Nanobody design against a DUF3783 domain-containing protein

The starting design is a nanobody (VHH) that lays its CDR3 loop along a strand of the target, a DUF3783 domain-containing protein from Eubacteriales, and reaches the neighbouring helices. All structures and binding changes described here are predictions of a computational model, not experimental observations.

Target sequence: MQKTSILLMHCKEMEKQQKIRKLCQRFGMECRMLTEKDGKEELGVLCATYPVAVGKHEMPPFAWQMPELLVFSGLQENSLQLFLAAYREAQIEQIPLKAIVTPHNISWSIYELSRELASEHAAMHP

Starting nanobody: QVQLQESGGGLVQAGGSLRLSCAASGSIFRRLYVGWYRQAPGKQRELLASIDSDGYTDYADSVKDRFTISRDNAKNTVYLQINSLKPEDTAVYYCNSLIISEGGRLGFYWGQGTQVTVSS

Predicted structure:
């Protein structure tokens, strides 16, 4: 099983998106753009860890809009810290919703992950 | 939910020492970075020392020769040893940590702070 470092990204601003893509190239990361069409897709499928979904997932609401988000997979901890530092040095506007693919969340859909991240973010800023 | 708790503050005479602790609890997958900060009344919060997941440390010039950051991975705790304390070190001391939760959220978390008061 090959392990590839991947960034899943949803970002609507084209200049910001291009800066993040260039950063991924520097770190040898595969960068995959997400849209609302990906909402029910599992993280493990999106990151090519396995070819087909292992769970059953609800459809996002019709009007659901994916928030800006960054989801990292397969990056060593040291490389992740360097990536985040380089992100800051490049003065790229922050995307507050960030996650790592873990054994716990790999079978979540991107919609389920985004909802959890948004819920945790709101709880930290009541 | 991830929580950070500082401890080890208190009242100490000038020239004394304290060891501050920052313990992390909750649904933690990984702890990547810890920084120690302080904030005196009416002043901005300032970064004093940091340690990353590889053990690399960094210090503010104002405390470089008196403060030491270290960690104990077995206890999931980071320490700040603060020596040769001066009245101007009086402040609330905070830890901040870059943490991956079990749900995968990557974020910075703050503790509630521990008071250090240095008398002359």
């Amino acid at each position: 099983m090959q392990k590839t470092s991947i960034l899943l990204m949803h970002c609507k601003e084209m200049e910001k998106q291009q800066k993040i893509r260039k950063l991924c190239q520097r770190f040898g990361m595969e960068c995959r753009m997400l849209t609302e069409k990906d909402g029910k897709e599992e993280l493990g499928v999106l990151c090519a860890t396995y070819p087909v979904a292992v769970g059953k997932h609800e459809m996002p609401p019709f009007a659901w809009q994916m928030p800006e988000l960054l989801v990292f997979s397969g990056l060593q901890e040291n490389s992740l810290q360097l990536f985040l530092a380089a992100y800051r040095e490049a003065q790229i506007e922050q995307i507050p919703l960030k996650a790592i693919v873990t054994p716990h969340n790999i079978s979540w859909s991107i919609y389920e992950l985004s909802r959890e991240l948004a819920s945790e973010h709101a709880a930290m800023h009541p | 939910q991830v929580q950070l708790q500082e401890s080890g503050g208190g009242l100490v005479q000038a020239g004394g020492s304290l060891r501050l602790s920052c313990a992390a609890s909750g649904s933690i997958f990984r702890r990547l970075y810890v920084g120690w900060y302080r904030q005196a009344p009416g002043k901005q919060r300032e970064l004093l020392a940091s340690i990353d997941s590889d053990g690399y440390t960094d210090y503010a010039d104002s405390v470089k020769d008196r403060f030491t950051i270290s960690r104990d991975n077995a206890k999931n705790t980071v320490y700040l040893q603060i020596n040769s304390l001066k009245p101007e070190d009086t402040a609330v001391y905070y830890c901040n940590s870059l943490i991956i939760s079990e749900g995968g959220r990557l974020g910075f978390y703050w503790g509630q702070g521990t008071q250090v008061t240095v008398s002359s």

Residues are numbered sequentially along each chain, not by an antibody scheme. In CDR3, binder Gly104 and Leu106 pair backbone to backbone with target Ile100 and Lys98. Between them, binder Arg105 lies against target helix residues Leu117, Glu120 and His121, while binder Tyr109 meets target Met124. In CDR1, binder Phe29 rests on target Thr102 and Pro103, and binder Arg30 forms a salt bridge with target Glu77. From CDR2, binder Ser53 hydrogen-bonds to target Gln81. All substitutions below are in the binder, and each variant is made from and compared with the incumbent, the best design so far.

1. Arg30 to Lys, Gly104 to Met and Leu106 to Tyr together greatly reduce predicted binding. The substitutions affect the salt bridge to target Glu77 and both residues that pair with the target strand. The variant cannot be placed reliably on the target, and no single substitution can be blamed.

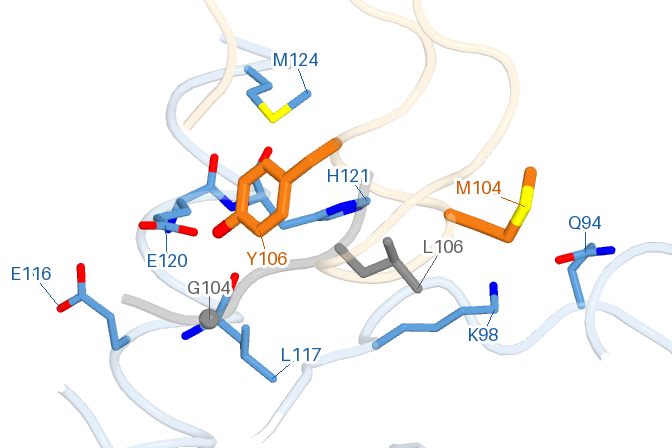
Leu106 to Tyr and Gly104 to Met, overlaid on the earlier pose, with old side chains gray, new ones orange and target residues, including Lys98, Leu117 and Glu120, blue. The close-ups each come from a single predicted structure, whose polar contacts are dashed; the text goes by what most predictions agree on, which may be fewer bonds.

2. Arg105 to Tyr leaves predicted binding essentially unchanged. Like arginine, tyrosine lies against target Leu117, Glu120 and His121 and hydrogen-bonds to His121, although the bond to the Leu117 backbone goes. A positive charge therefore seems dispensable here. The starting design remains the incumbent.

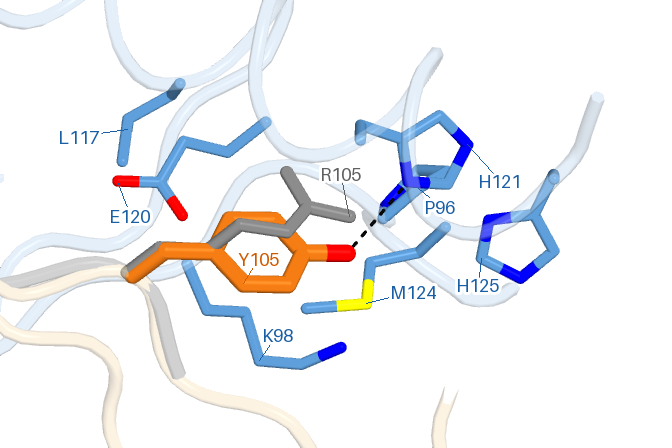
Arg105 to Tyr, with target Leu117, Glu120, His121 and Met124.

3. With Leu106 to Trp, predicted binding is sharply reduced. Leucine fits against target Leu80, Lys98 and Ile100 while its backbone pairs with Lys98, whereas the tryptophan variant has no dependable pose. The large indole ring is probably too bulky for this place beside the strand.

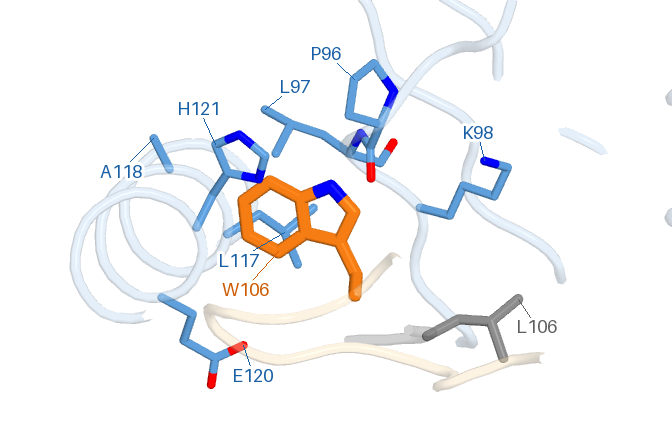
Leu106 to Trp, overlaid on the earlier pose, with target Pro96, Leu97, Lys98 and Leu117.

4. Combining Arg30 to Trp, Gly104 to Ile and Leu106 to Phe reduces predicted binding by a wide margin. The variant removes the charge that pairs with target Glu77 and enlarges both strand-pairing residues. No trustworthy arrangement of the complex emerges, and the effects cannot be separated.

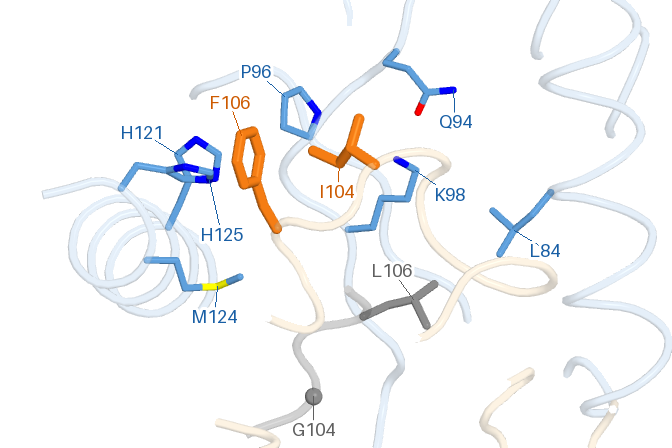
Leu106 to Phe and Gly104 to Ile, overlaid on the earlier pose, with target Leu84, Pro96, Lys98 and His121.

5. Gly104 to Asn greatly reduces predicted binding. Glycine makes a backbone hydrogen bond with target Ile100, and with asparagine the placement of the whole binder becomes uncertain. Glycine takes little room and allows unusual backbone angles, and the loop may depend on either property.

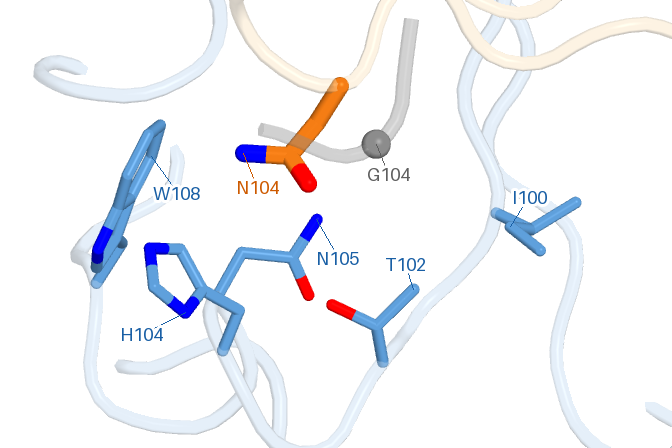
Gly104 to Asn, with target Ile100, Thr102, Asn105 and Trp108.

6. For Gly104 to Thr, predicted binding is also much reduced. Where glycine pairs with target Ile100, threonine yields no convincing pose. Its branching next to the backbone restricts conformation, which fits the inference that this part of CDR3 adapts poorly to a side chain.

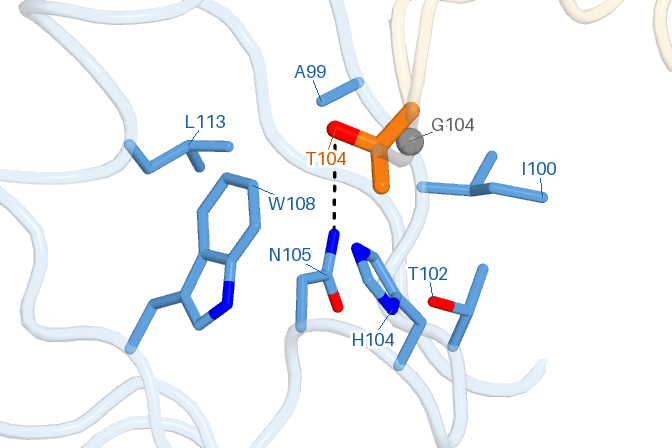
Gly104 to Thr, with target Ala99, Ile100, Trp108 and Leu113.

7. Phe29 to Tyr improves predicted binding, and this variant becomes the incumbent. Both rings rest on target loop residues Thr102 and Pro103, and the added hydroxyl shows no hydrogen bond to the target. Elsewhere, binder Leu98 gains contact with target Leu84, while binder Arg105 loses its hydrogen bonds and its packing against target His121. These mixed changes do not clearly explain the gain.

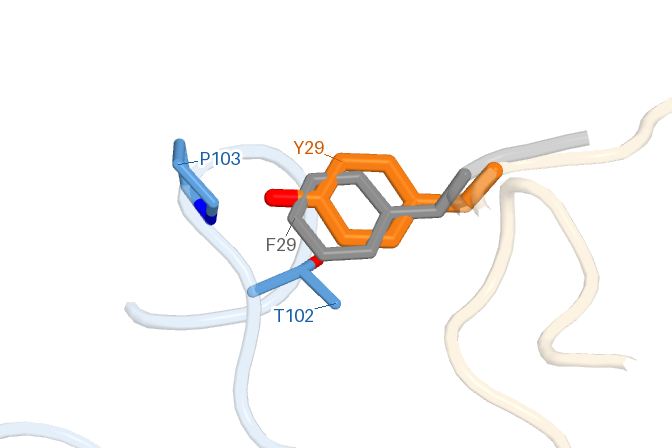
Phe29 to Tyr, with target Thr102 and Pro103.

8. After Gly103 to Ala, predicted binding is about the same. This CDR3 residue keeps its backbone hydrogen bond to target Asn105, and alanine also touches target Trp108 and Glu116. There appears to be room for a methyl group but little benefit, so the incumbent keeps glycine.

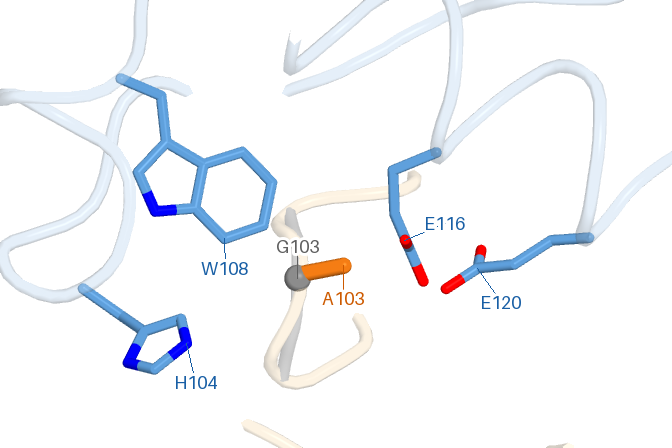
Gly103 to Ala, with target His104, Trp108, Glu116 and Glu120.

9. Thr57 to Ala makes no appreciable difference to predicted binding. Neither residue holds a lasting contact with the target from this CDR2 position, which probably explains the indifference. The substitution is not carried forward.

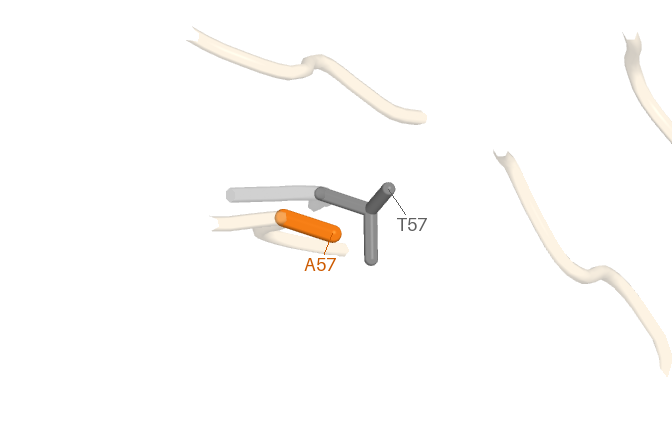
Thr57 to Ala, with no target residue near enough to draw.

10. Tyr29 to Gln reduces predicted binding. Tyrosine covers target Thr102 and Pro103, but glutamine retains only Thr102. Aromatic rings often sit well against proline, and a flexible polar chain is likely a poor replacement for that flat surface. Tyrosine stays.

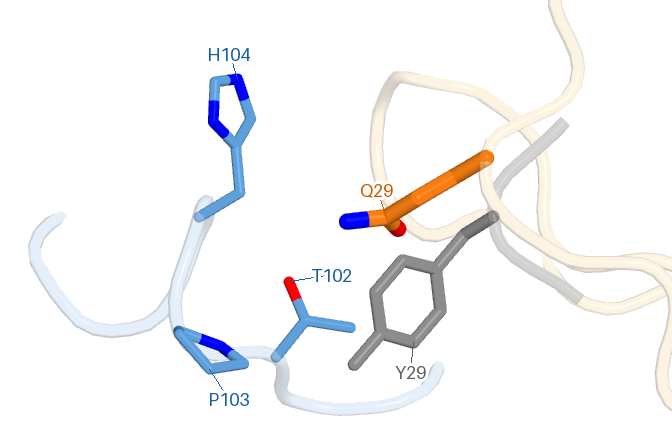
Tyr29 to Gln, with target Thr102, Pro103 and His104.

11. With Glu102 to Arg, Arg105 to Tyr and Leu106 to Ile, predicted binding is improved, and all three pass into the incumbent. Where glutamate only grazes target Thr102 and His104, binder Arg102 makes a backbone hydrogen bond with the former and both bonds to and lies against the latter. Binder Tyr105 keeps the contacts with target Leu117, Glu120 and Met124 and restores packing and a hydrogen bond to target His121. Binder Ile106 preserves the strand pairing and exchanges target Leu84 for Ala99, while binder Tyr29 now also reaches target Ile100. The credit belongs to the combination.

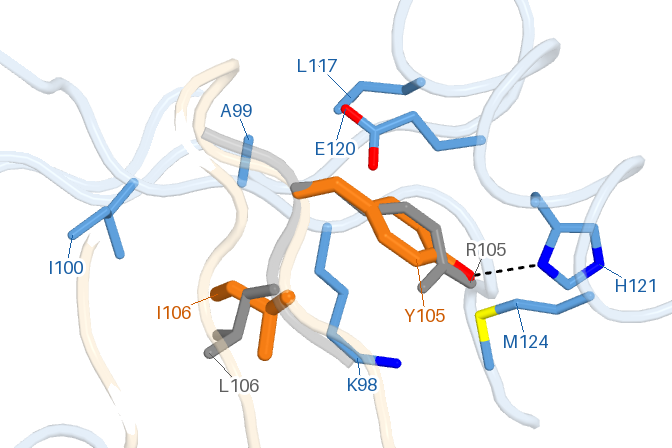
Leu106 to Ile and Arg105 to Tyr, with target Lys98, Ala99, Ile100, Leu117 and His121.

12. Leu32 to Met, Gly104 to Thr and Tyr109 to Ser leave predicted binding greatly reduced. In the incumbent, binder Leu32 engages target Glu77 and Gln81, and binder Tyr109 covers target Met124. The variant has no reliable pose. Threonine at binder position 104 was damaging alone and may suffice here, so little can be learned about the other substitutions.

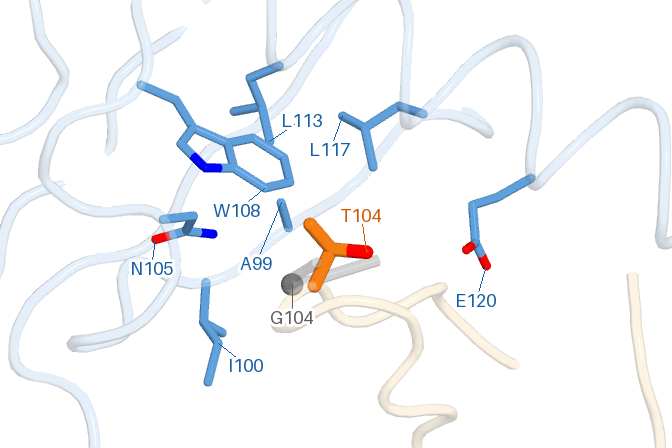
Gly104 to Thr, with target Ile100, Asn105, Trp108 and Leu117.

13. Gly104 to Tyr strongly reduces predicted binding. The backbone bond to target Ile100 survives, and the ring reaches target Trp108, Leu113 and Leu117. Binder Arg102 gains a salt bridge with target Glu120 and binder Phe108 meets target Arg88, but binder Tyr29 loses its contacts. These exchanges do not readily account for so large a drop; accommodating the side chain may strain the loop.

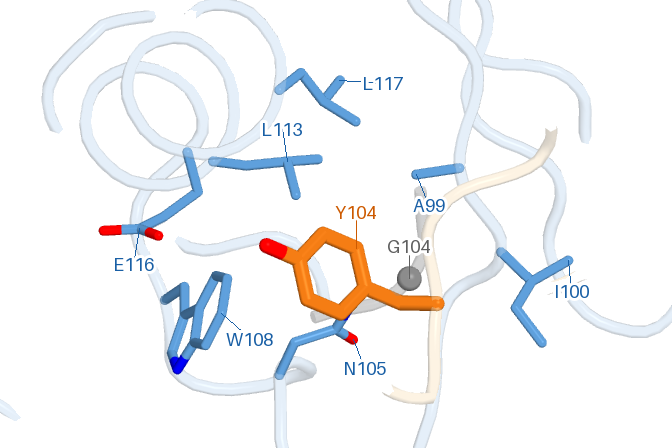
Gly104 to Tyr, with target Ile100, Trp108, Leu113 and Leu117.

14. Gly103 to Ala, made on the current incumbent, again leaves predicted binding effectively unchanged. The backbone bond to target Asn105 persists, and alanine adds the same contacts with target Trp108 and Glu116. The methyl group thus looks neutral in both backgrounds, and glycine is retained.

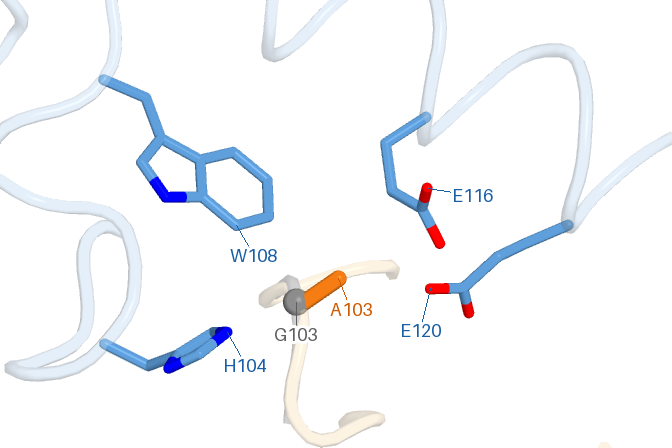
Gly103 to Ala, beside target His104, Trp108, Glu116 and Glu120.

15. With Arg102 to Lys, predicted binding holds roughly level. Lysine keeps the backbone hydrogen bond with target Thr102 but gives up the bond and packing with target His104, suggesting that the histidine contacts contribute little. The incumbent keeps arginine.

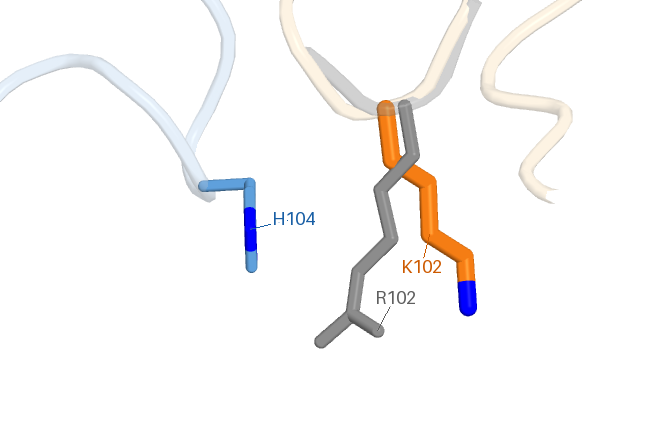
Arg102 to Lys, with target His104.

16. Tyr29 to Val, Arg102 to Leu and Tyr105 to Ser bring a large reduction in predicted binding. Valine loses the ring's hold on target Ile100, Thr102 and Pro103, and leucine merely brushes target Thr102 and His104. Serine replaces broad packing along the target helix with a hydrogen bond to Glu120, while binder Ser101 loses its own bond to that residue. Lost packing is a plausible cause, though each substitution's share is unknown.

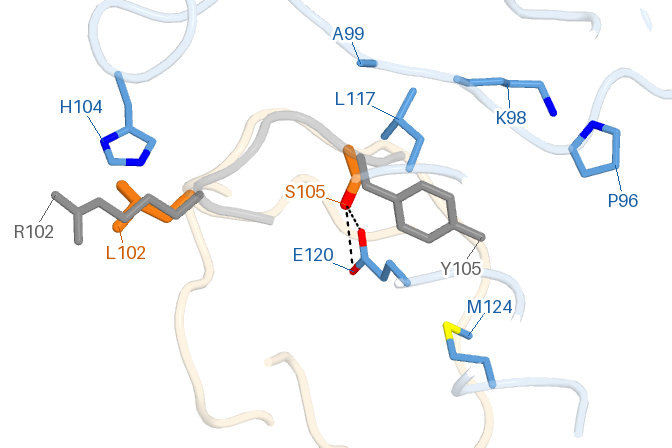
Tyr105 to Ser and Arg102 to Leu, with target His104, Leu117, Glu120 and Met124.

17. Phe108 to Met improves predicted binding and is carried forward. Phenylalanine at this CDR3 position hardly reaches target Arg88 and Met124. Methionine settles against target helix residues Gln81, Leu84 and Arg88, with a backbone hydrogen bond to Arg88, perhaps because a flexible chain follows this surface better than a rigid ring. The binder also shifts: its Gln1 and Val2 meet target Pro126 and Met124, its Tyr33 gains a backbone hydrogen bond with target Glu77, and its Tyr29 leaves the target.

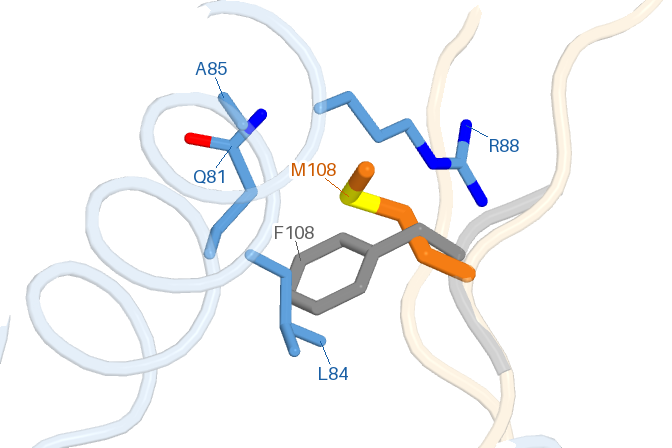
Phe108 to Met, with the old binder overlaid on the new pose beside target Gln81, Leu84, Ala85 and Arg88.

18. With Ser53 to Val, predicted binding is greatly reduced. In the incumbent, serine makes both backbone and side-chain hydrogen bonds with target Glu77, whereas valine only rests against it. The binder moves, regaining its Tyr29 contacts but losing those just acquired by its Gln1, Val2 and Tyr33. Pairing a hydroxyl with the carboxylate probably helps hold the incumbent's orientation, and serine stays.

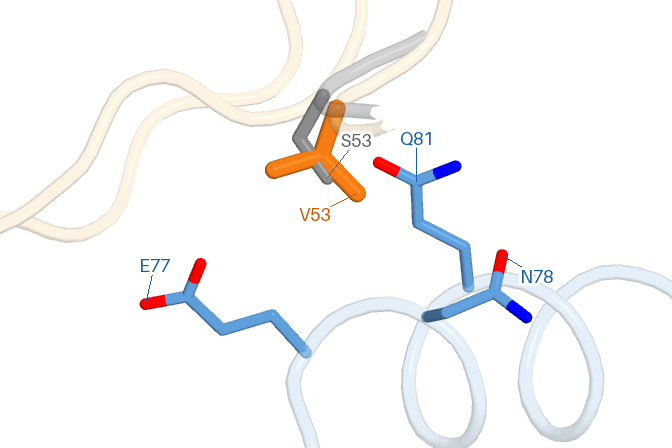
Ser53 to Val, with the old binder overlaid on the new pose beside target Glu77, Asn78 and Gln81.

The best design overall is variant 17, which carries Phe29 to Tyr, Glu102 to Arg, Arg105 to Tyr, Leu106 to Ile and Phe108 to Met. Its predicted binding is greatly improved over the start, and its interface is modelled with confidence.

Final nanobody: QVQLQESGGGLVQAGGSLRLSCAASGSIYRRLYVGWYRQAPGKQRELLASIDSDGYTDYADSVKDRFTISRDNAKNTVYLQINSLKPEDTAVYYCNSLIISRGGYIGMYWGQGTQVTVSS

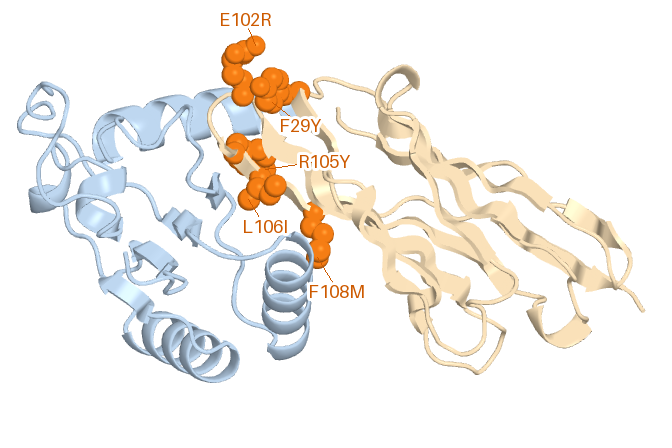
The whole final complex, with the target pale blue, the binder pale orange and side chains that differ from the start as orange spheres.

Against this target, the predictions favor a CDR3 that pairs its backbone with target Lys98 and Ile100. That calls for glycine at binder position 104 and a medium aliphatic residue, leucine or isoleucine, at 106. Binder position 105 suits a large side chain, tyrosine or arginine, that can lie along target Leu117, Glu120 and His121. Methionine is preferred to phenylalanine at binder position 108, against target Gln81, Leu84 and Arg88. Arginine and lysine serve about equally at binder position 102, as do glycine and alanine at 103.

The final model also favors polar partners for target Glu77 and Gln81, with binder Ser53 and the Tyr33 backbone bonding to the first and binder Tyr37 and Asn96 to the second. Tyrosine is preferred at binder position 29 while it touches target Pro103, but its value in the shifted pose is untested. The predictions argue against replacing binder Gly104, even when the replacement adds contacts, and against tryptophan at binder position 106 or valine at 53. The other aromatics at 106 and serine at 105 also deserve caution, although they appear only alongside other substitutions.